# A minibinder on the helical face of LP1G.18

An isoleucine stood out on the helical surface of LP1G.18, a protein from Lysinibacillus, at the place where the first and second helices of a 66-residue minibinder both met the target. Alanines and a leucine lay beside it, with lysines and glutamates farther out.

Target sequence, possibly a single domain of the protein: MILVINEKESAVLALHLAIMRKSYKKLIKRDYKARRDVLMQSYDYLLEMVKEAVESENEVNEVHLDELDREVLCAVLSSYVDKLGEIDLNEEMIEQLQTMKELELRCKELMQCEHETA

Starting binder sequence: MSDQDLIVMFVERLMNILAKEKGISKEEAFNSLEQMVLFPTKNLYGDTDKEVQQIKEKLEKMFARH

That isoleucine was the target's Ile19. Each mutant was made from the working design, meaning the best binder up to that point. All structures were modelled, and every gain, loss or preservation of binding was computed rather than measured.

## The second helix and its loop

The first mutant combined Ser32→Ala, Gln35→Tyr and Asp47→Tyr. The binder's Ser32 had rested on target Glu92, Gln35 had hydrogen-bonded to target Asn90, and Asp47 had lacked a regular partner. Predicted affinity improved, and this became the working design. Ala32 stayed against Glu92, Tyr35 lay on target Asn90 and Met93, and Tyr47 covered Ile19 while hydrogen-bonding to its backbone. The rings plausibly buried more nonpolar surface, though no substitution could be credited alone.

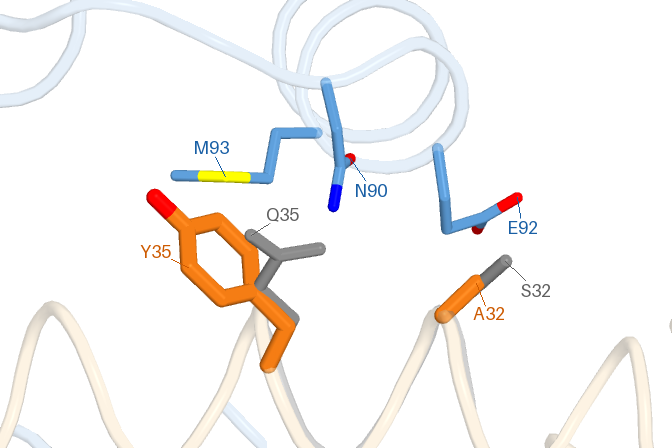
Gln35→Tyr and Ser32→Ala, with old side chains in gray, new ones in orange, and target Asn90, Glu92 and Met93 in blue. Each close-up shows one of several predicted models, with close polar atoms joined by dashes; a bond that most other predictions lack is treated as absent in the text.

Tyr35→Ser, Lys42→Gly, Leu44→Asp and Tyr45→Glu came next. Tyr35 had touched target Asn90 and Met93, Leu44 target Lys83 and Ile87, and Tyr45 target Ile19, Met20 and Lys83; Lys42 had been free. With these applied, binding was expected to weaken. Ser35 disengaged and Asp44 only grazed the target, while Glu45 gained hydrogen bonds to target Ser23 and a salt bridge to Lys83. These polar bonds apparently did not repay the lost packing.

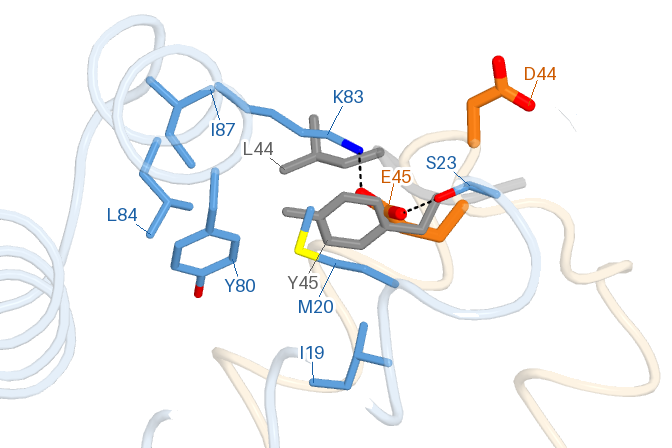
Tyr45→Glu and Leu44→Asp beside target Ile19, Met20, Ser23, Lys83 and Ile87.

Leu44→Val and Tyr45→Phe altered the same contacts around target Lys83. With them came Glu21→Ser, at a salt bridge to target Lys8, and Arg65→Asn, outside the interface. The set was predicted to leave binding about as it was, and was not kept. The bridge vanished and Val44 retained only Lys83, but Phe45 met target Ile19, Met20, Tyr80 and Leu84, suggesting that a ring could fit there without a hydroxyl.

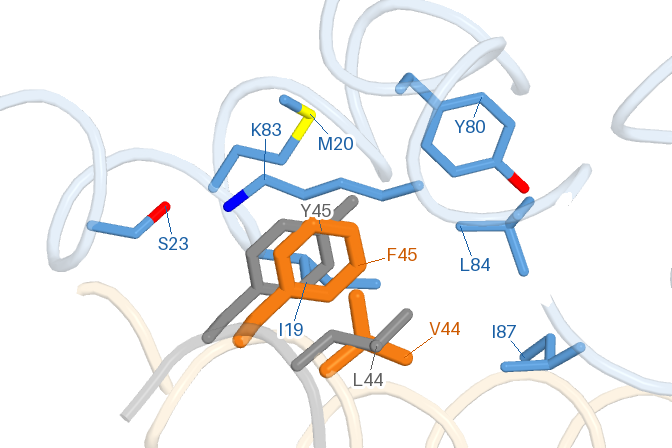
Tyr45→Phe and Leu44→Val among target Ile19, Met20, Tyr80, Lys83 and Leu84.

## The middle of the first helix

Another mutant carried Ile7→Lys, Leu14→Pro and Lys22→Asn. Ile7 had lain on target Leu15, Ala18 and Ile19, and Leu14 on target Ala11, Val12 and Leu15, while Lys22 had paired with target Glu92 and Glu95. In silico, affinity fell far below that of the working design. No reliable bound arrangement emerged. Proline, which lacks the amide hydrogen that a helix uses, and a charge on a nonpolar patch were both possible causes.

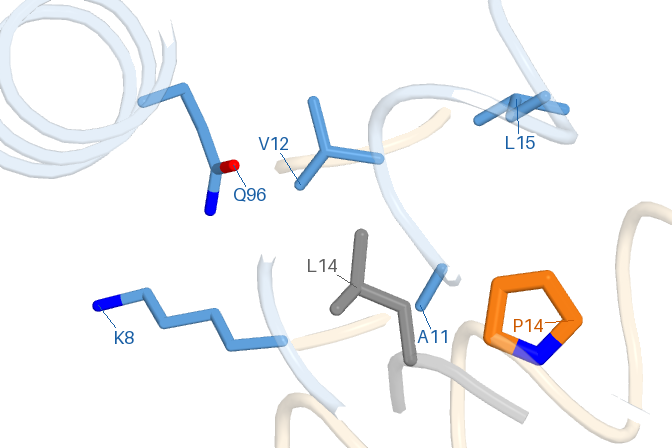
Leu14→Pro with target Ala11, Val12 and Leu15.

Asp3→Gln, Phe10→Gln, Leu33→Trp and Met36→Tyr were made together. Phe10 had spanned target Ala14, Leu15, Ala18, Leu47, Lys51 and Val54. Asp3 had paired with target Arg21, Leu33 had brushed target Glu92 and Gln96, and Met36 had covered target Met93 and Gln96. The mutant ranked far below the working design in predicted binding. The binder shifted, the Arg21 bridge broke, and Gln10 kept only Ala14 and Leu15. Losing a ring that reached across target helices probably contributed.

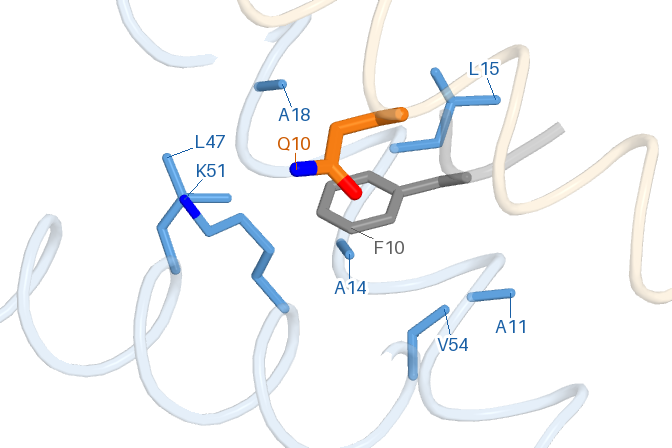
Phe10→Gln facing target Ala14, Leu15, Ala18, Leu47, Lys51 and Val54.

Leu14→Trp alone replaced the leucine over target Ala11, Val12 and Leu15. The computed result was a steep decline in affinity. Trp14 kept those neighbours and added target Gln96, and binder Arg13 gained polar bonds, but binder Ile7 left Leu15 and Ile17 left target Lys8. The bulky indole may have wedged the helices apart.

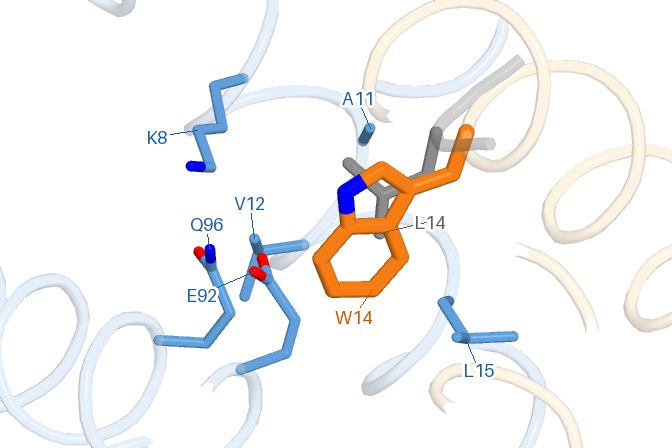
Leu14→Trp near target Lys8, Ala11, Val12, Leu15 and Gln96.

## Around target Tyr80 and Ile87

Tyr45→Trp enlarged the binder's loop residue that lay against target Ile19, Met20 and Lys83. With this substitution, binding was expected to strengthen, and it entered the working design. Trp45 held those contacts, reached target Tyr80 and made a backbone hydrogen bond to target Ser23. This patch seemed to have room for a broad ring.

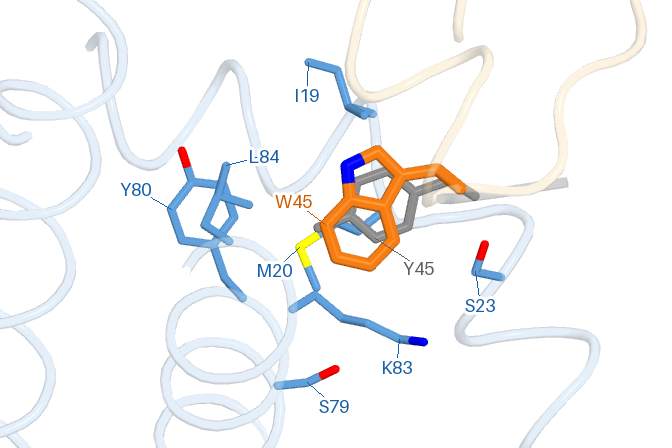
Tyr45→Trp among target Ile19, Met20, Ser23, Tyr80 and Lys83.

Phe39→Gln changed a binder residue that had leaned on target Ile87. It was predicted to weaken binding. Gln39 found no lasting partner, and the bond from Trp45 to target Ser23 disappeared. A polar amide was presumably a poor cover for isoleucine's branched hydrocarbon.

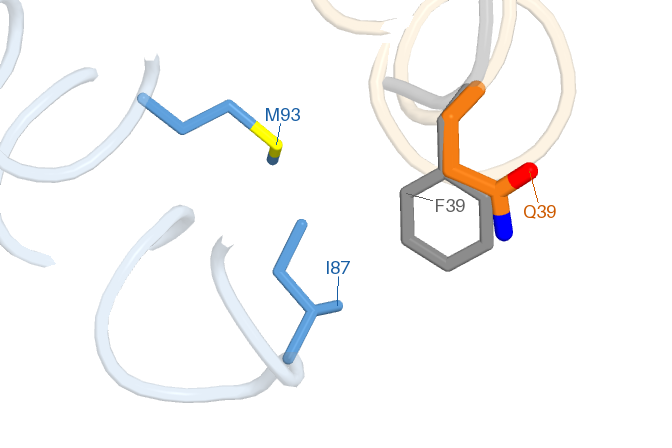
Phe39→Gln beside target Ile87 and Met93.

Glu21→Ser, Lys26→Leu and Trp45→Phe followed. Glu21 had bridged to target Lys8, Lys26 had stood clear, and Trp45 had occupied the patch around target Met20 and Tyr80. Modelled affinity declined relative to the working design. Phe45 kept the packing partners but not the Ser23 bond, Ser21 gave up the bridge, and Leu26 remained free. Modest losses may have added together.

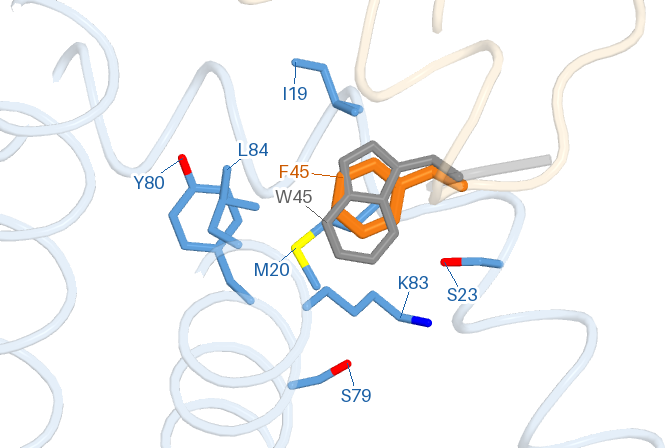
Trp45→Phe with target Ile19, Met20, Ser23 and Tyr80.

## From target Lys51 to Met93

Leu6→Phe altered a binder side chain resting on target Lys51. The mutant was predicted to rank below the working design. Phe6 still rested on Lys51, so the contacts offered no explanation.

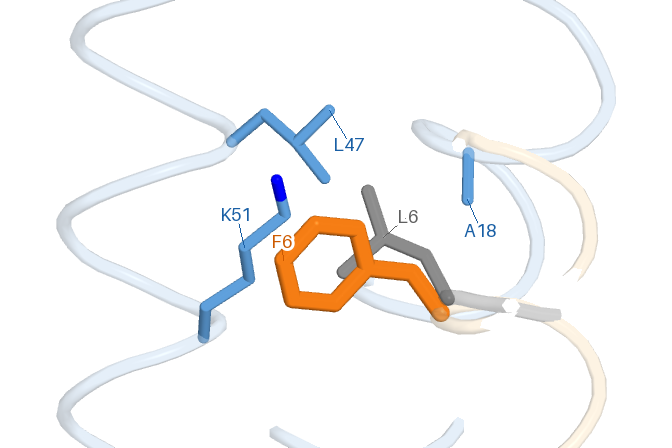
Leu6→Phe near target Ala18, Leu47 and Lys51.

Met9→Asp replaced another binder residue lying along target Lys51. The affinity prediction showed a decline. Asp9 sat close to target Glu55, and several contacts lapsed, including that of binder Phe10 with target Val54. Repulsion between the carboxylates probably unsettled the helix.

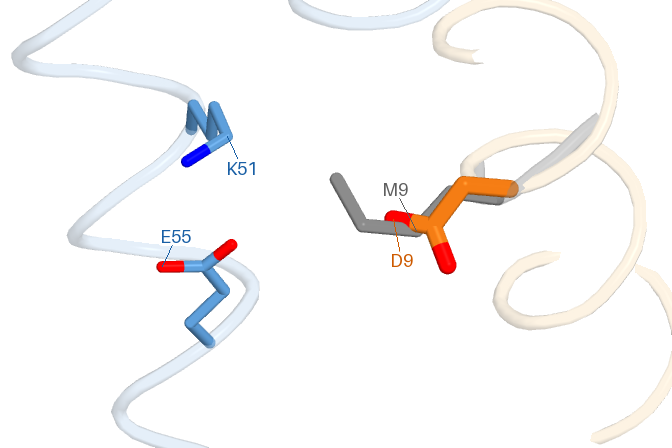
Met9→Asp beside target Lys51 and Glu55.

The next mutant joined Leu6→Lys, Lys20→Glu, Pro40→Tyr and Thr41→Val. Leu6 had touched target Lys51 and Thr41 target Ile19, whereas Pro40 had only skimmed target Met93 and Lys20 had been unengaged. With these applied, binding was expected to strengthen, and all were carried forward. Tyr40 settled among target His16, Tyr80, Leu84 and Met93, hydrogen-bonding to Tyr80. Lys6 and Val41 made only glancing contact, and Glu20 stayed free. Filling that hollow was the likeliest source of the gain, although Tyr40 was never tested alone.

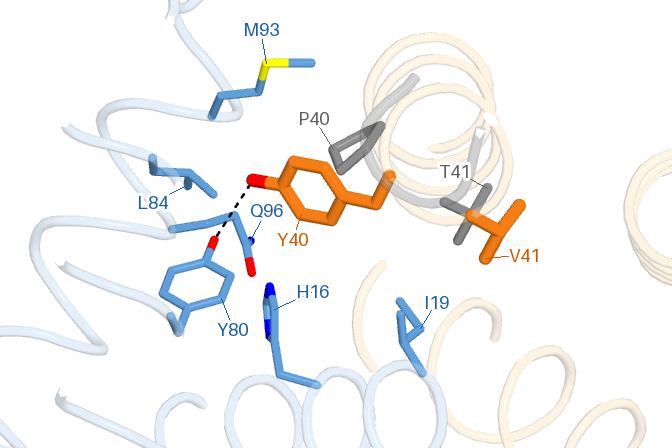
Pro40→Tyr and Thr41→Val among target His16, Ile19, Tyr80, Leu84 and Met93.

Tyr35→Ser, now on its own, exchanged a binder ring that lay on target Met93. It was predicted to leave binding essentially unchanged, and Tyr35 stayed. Ser35 scarcely reached target Asn90. The ring was perhaps dispensable because other binder residues, Tyr40 among them, also covered Met93.

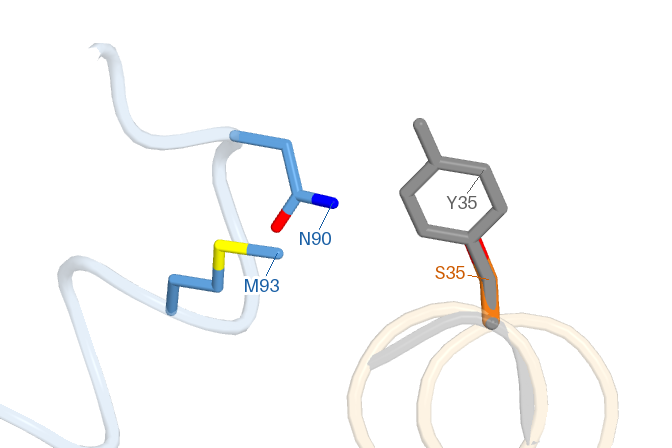
Tyr35→Ser beside target Asn90 and Met93.

## Along the target helix from Glu7 to Ser23

Met9→Gln, Leu14→Pro and Glu21→Gln all fell in the binder's first helix. Met9 had touched target Lys51, Leu14 target Ala11 and Val12, and Glu21 target Lys8. In silico, affinity dropped sharply. Pro14 retained only Ala11, both glutamines made faint contact, and even binder Tyr47 came off Ile19. As in the earlier proline mutant, a distorted helix was a reasonable but unproven cause.

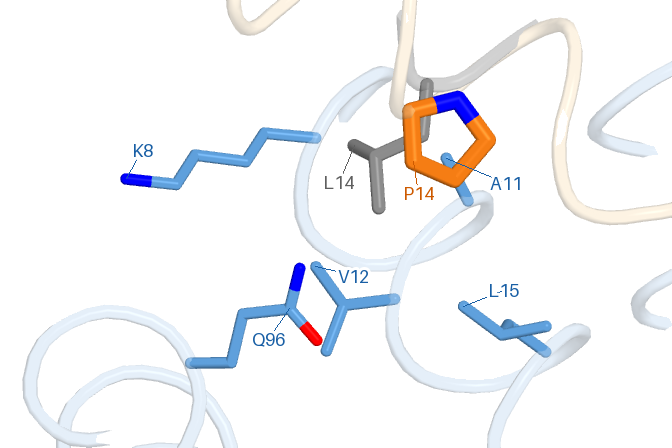
Leu14→Pro facing target Lys8, Ala11, Val12 and Leu15.

Leu18→His, Val41→Leu and Tyr47→Phe were then combined. Leu18 had brushed target Lys8 and Glu92, Val41 had brushed target Ile19, and Tyr47 had both covered Ile19 and bonded to its backbone. The mutant ranked alongside the working design in predicted binding and was not adopted. His18 hydrogen-bonded to Glu92, Leu41 pressed on Ile19, and Phe47, lacking the hydroxyl, moved to target Lys22. Gains and losses may have cancelled.

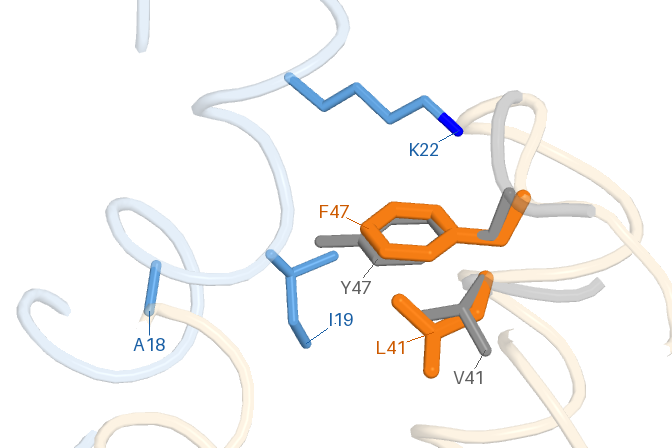
Tyr47→Phe and Val41→Leu near target Ala18, Ile19 and Lys22.

Trp45→Phe was also tried singly, where the tryptophan had met target Ile19, Met20, Tyr80 and Lys83 and bonded to Ser23. Computed affinity showed no real departure from the working design, which kept Trp45. Phe45 lost Tyr80 and the hydrogen bond but lay against the others, including Ser23. The smaller ring seemed sufficient, so the earlier decline with Phe45 may have reflected its companion substitutions or the absence of Tyr40.

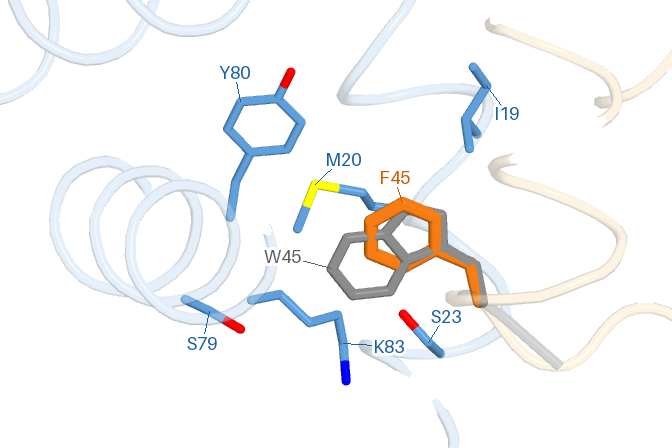
Trp45→Phe beside target Ile19, Met20, Ser23, Tyr80 and Lys83.

Phe10→Asp came with Val11→Ile and Leu33→Phe. Phe10 had filled the space bounded by target Ala14, Leu15, Ala18, Leu47, Lys51 and Val54, while Val11 had touched Leu15 and Leu33 target Glu92. With these applied, binding was expected to weaken greatly. The binder could not be placed with confidence. The cost of stripping water from a carboxylate in a nonpolar pocket was the most plausible reason.

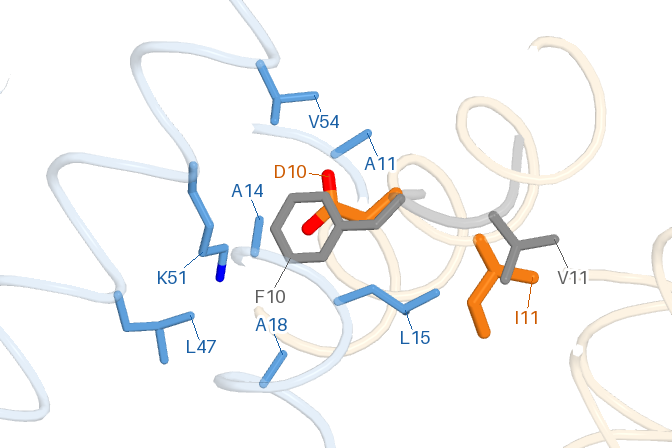
Phe10→Asp and Val11→Ile facing target Ala14, Leu15, Ala18, Leu47 and Val54.

Ile7→Val, Arg13→Glu and Glu21→Asp formed another mutant. Ile7 had covered target Leu15, Ala18 and Ile19; Arg13 had bridged to target Glu7 and touched Val54 and Glu57; Glu21 had bridged to target Lys8. The set was predicted to weaken binding severely. Glu13 faced the like charge of Glu7, Val7 lost Leu15, and Asp21 hardly reached Lys8. Charge reversal and shortened side chains probably acted together.

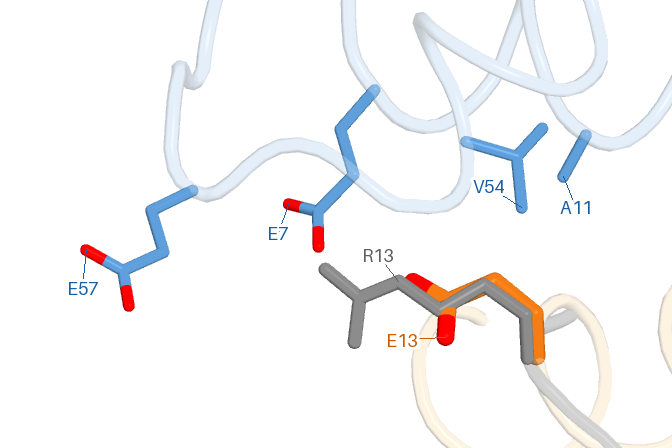
Arg13→Glu near target Glu7, Val54 and Glu57.

## The interface as a whole

The best design carried Leu6→Lys, Lys20→Glu, Ser32→Ala, Gln35→Tyr, Pro40→Tyr, Thr41→Val, Tyr45→Trp and Asp47→Tyr. It ranked far above the start in predicted binding, and its interface was modelled with confidence.

Final binder sequence: MSDQDKIVMFVERLMNILAEEKGISKEEAFNALEYMVLFYVKNLWGYTDKEVQQIKEKLEKMFARH

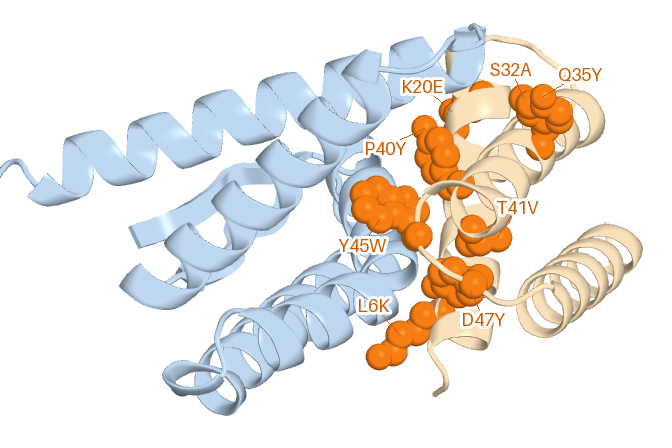
The final complex, with the target pale blue, the binder pale orange, and side chains that differ from the start as orange spheres.

The predictions favored an unbroken first helix with a closely fitted nonpolar face: Phe10 between the target's helices, a leucine-sized residue at position 14, and Ile7 and Met9 alongside. They also favored complementary charges with enough reach, notably Arg13 opposite target Glu7 and, less certainly, Glu21 opposite target Lys8.

In the binder's second helix and loop they favored aromatic rings: Phe39 on target Ile87, Tyr40 against target Tyr80, and tryptophan or, with Tyr40 present, phenylalanine at position 45. Target Ile19 could apparently be covered from binder position 47 or 41, and position 35 was permissive in the final setting.

Designs fared worse in the predictions with proline or tryptophan at binder position 14, phenylalanine at 6, polar residues at 10 or 39, and acids at 9, 13, 44 or 45, although several of these were seen only in combination with other substitutions.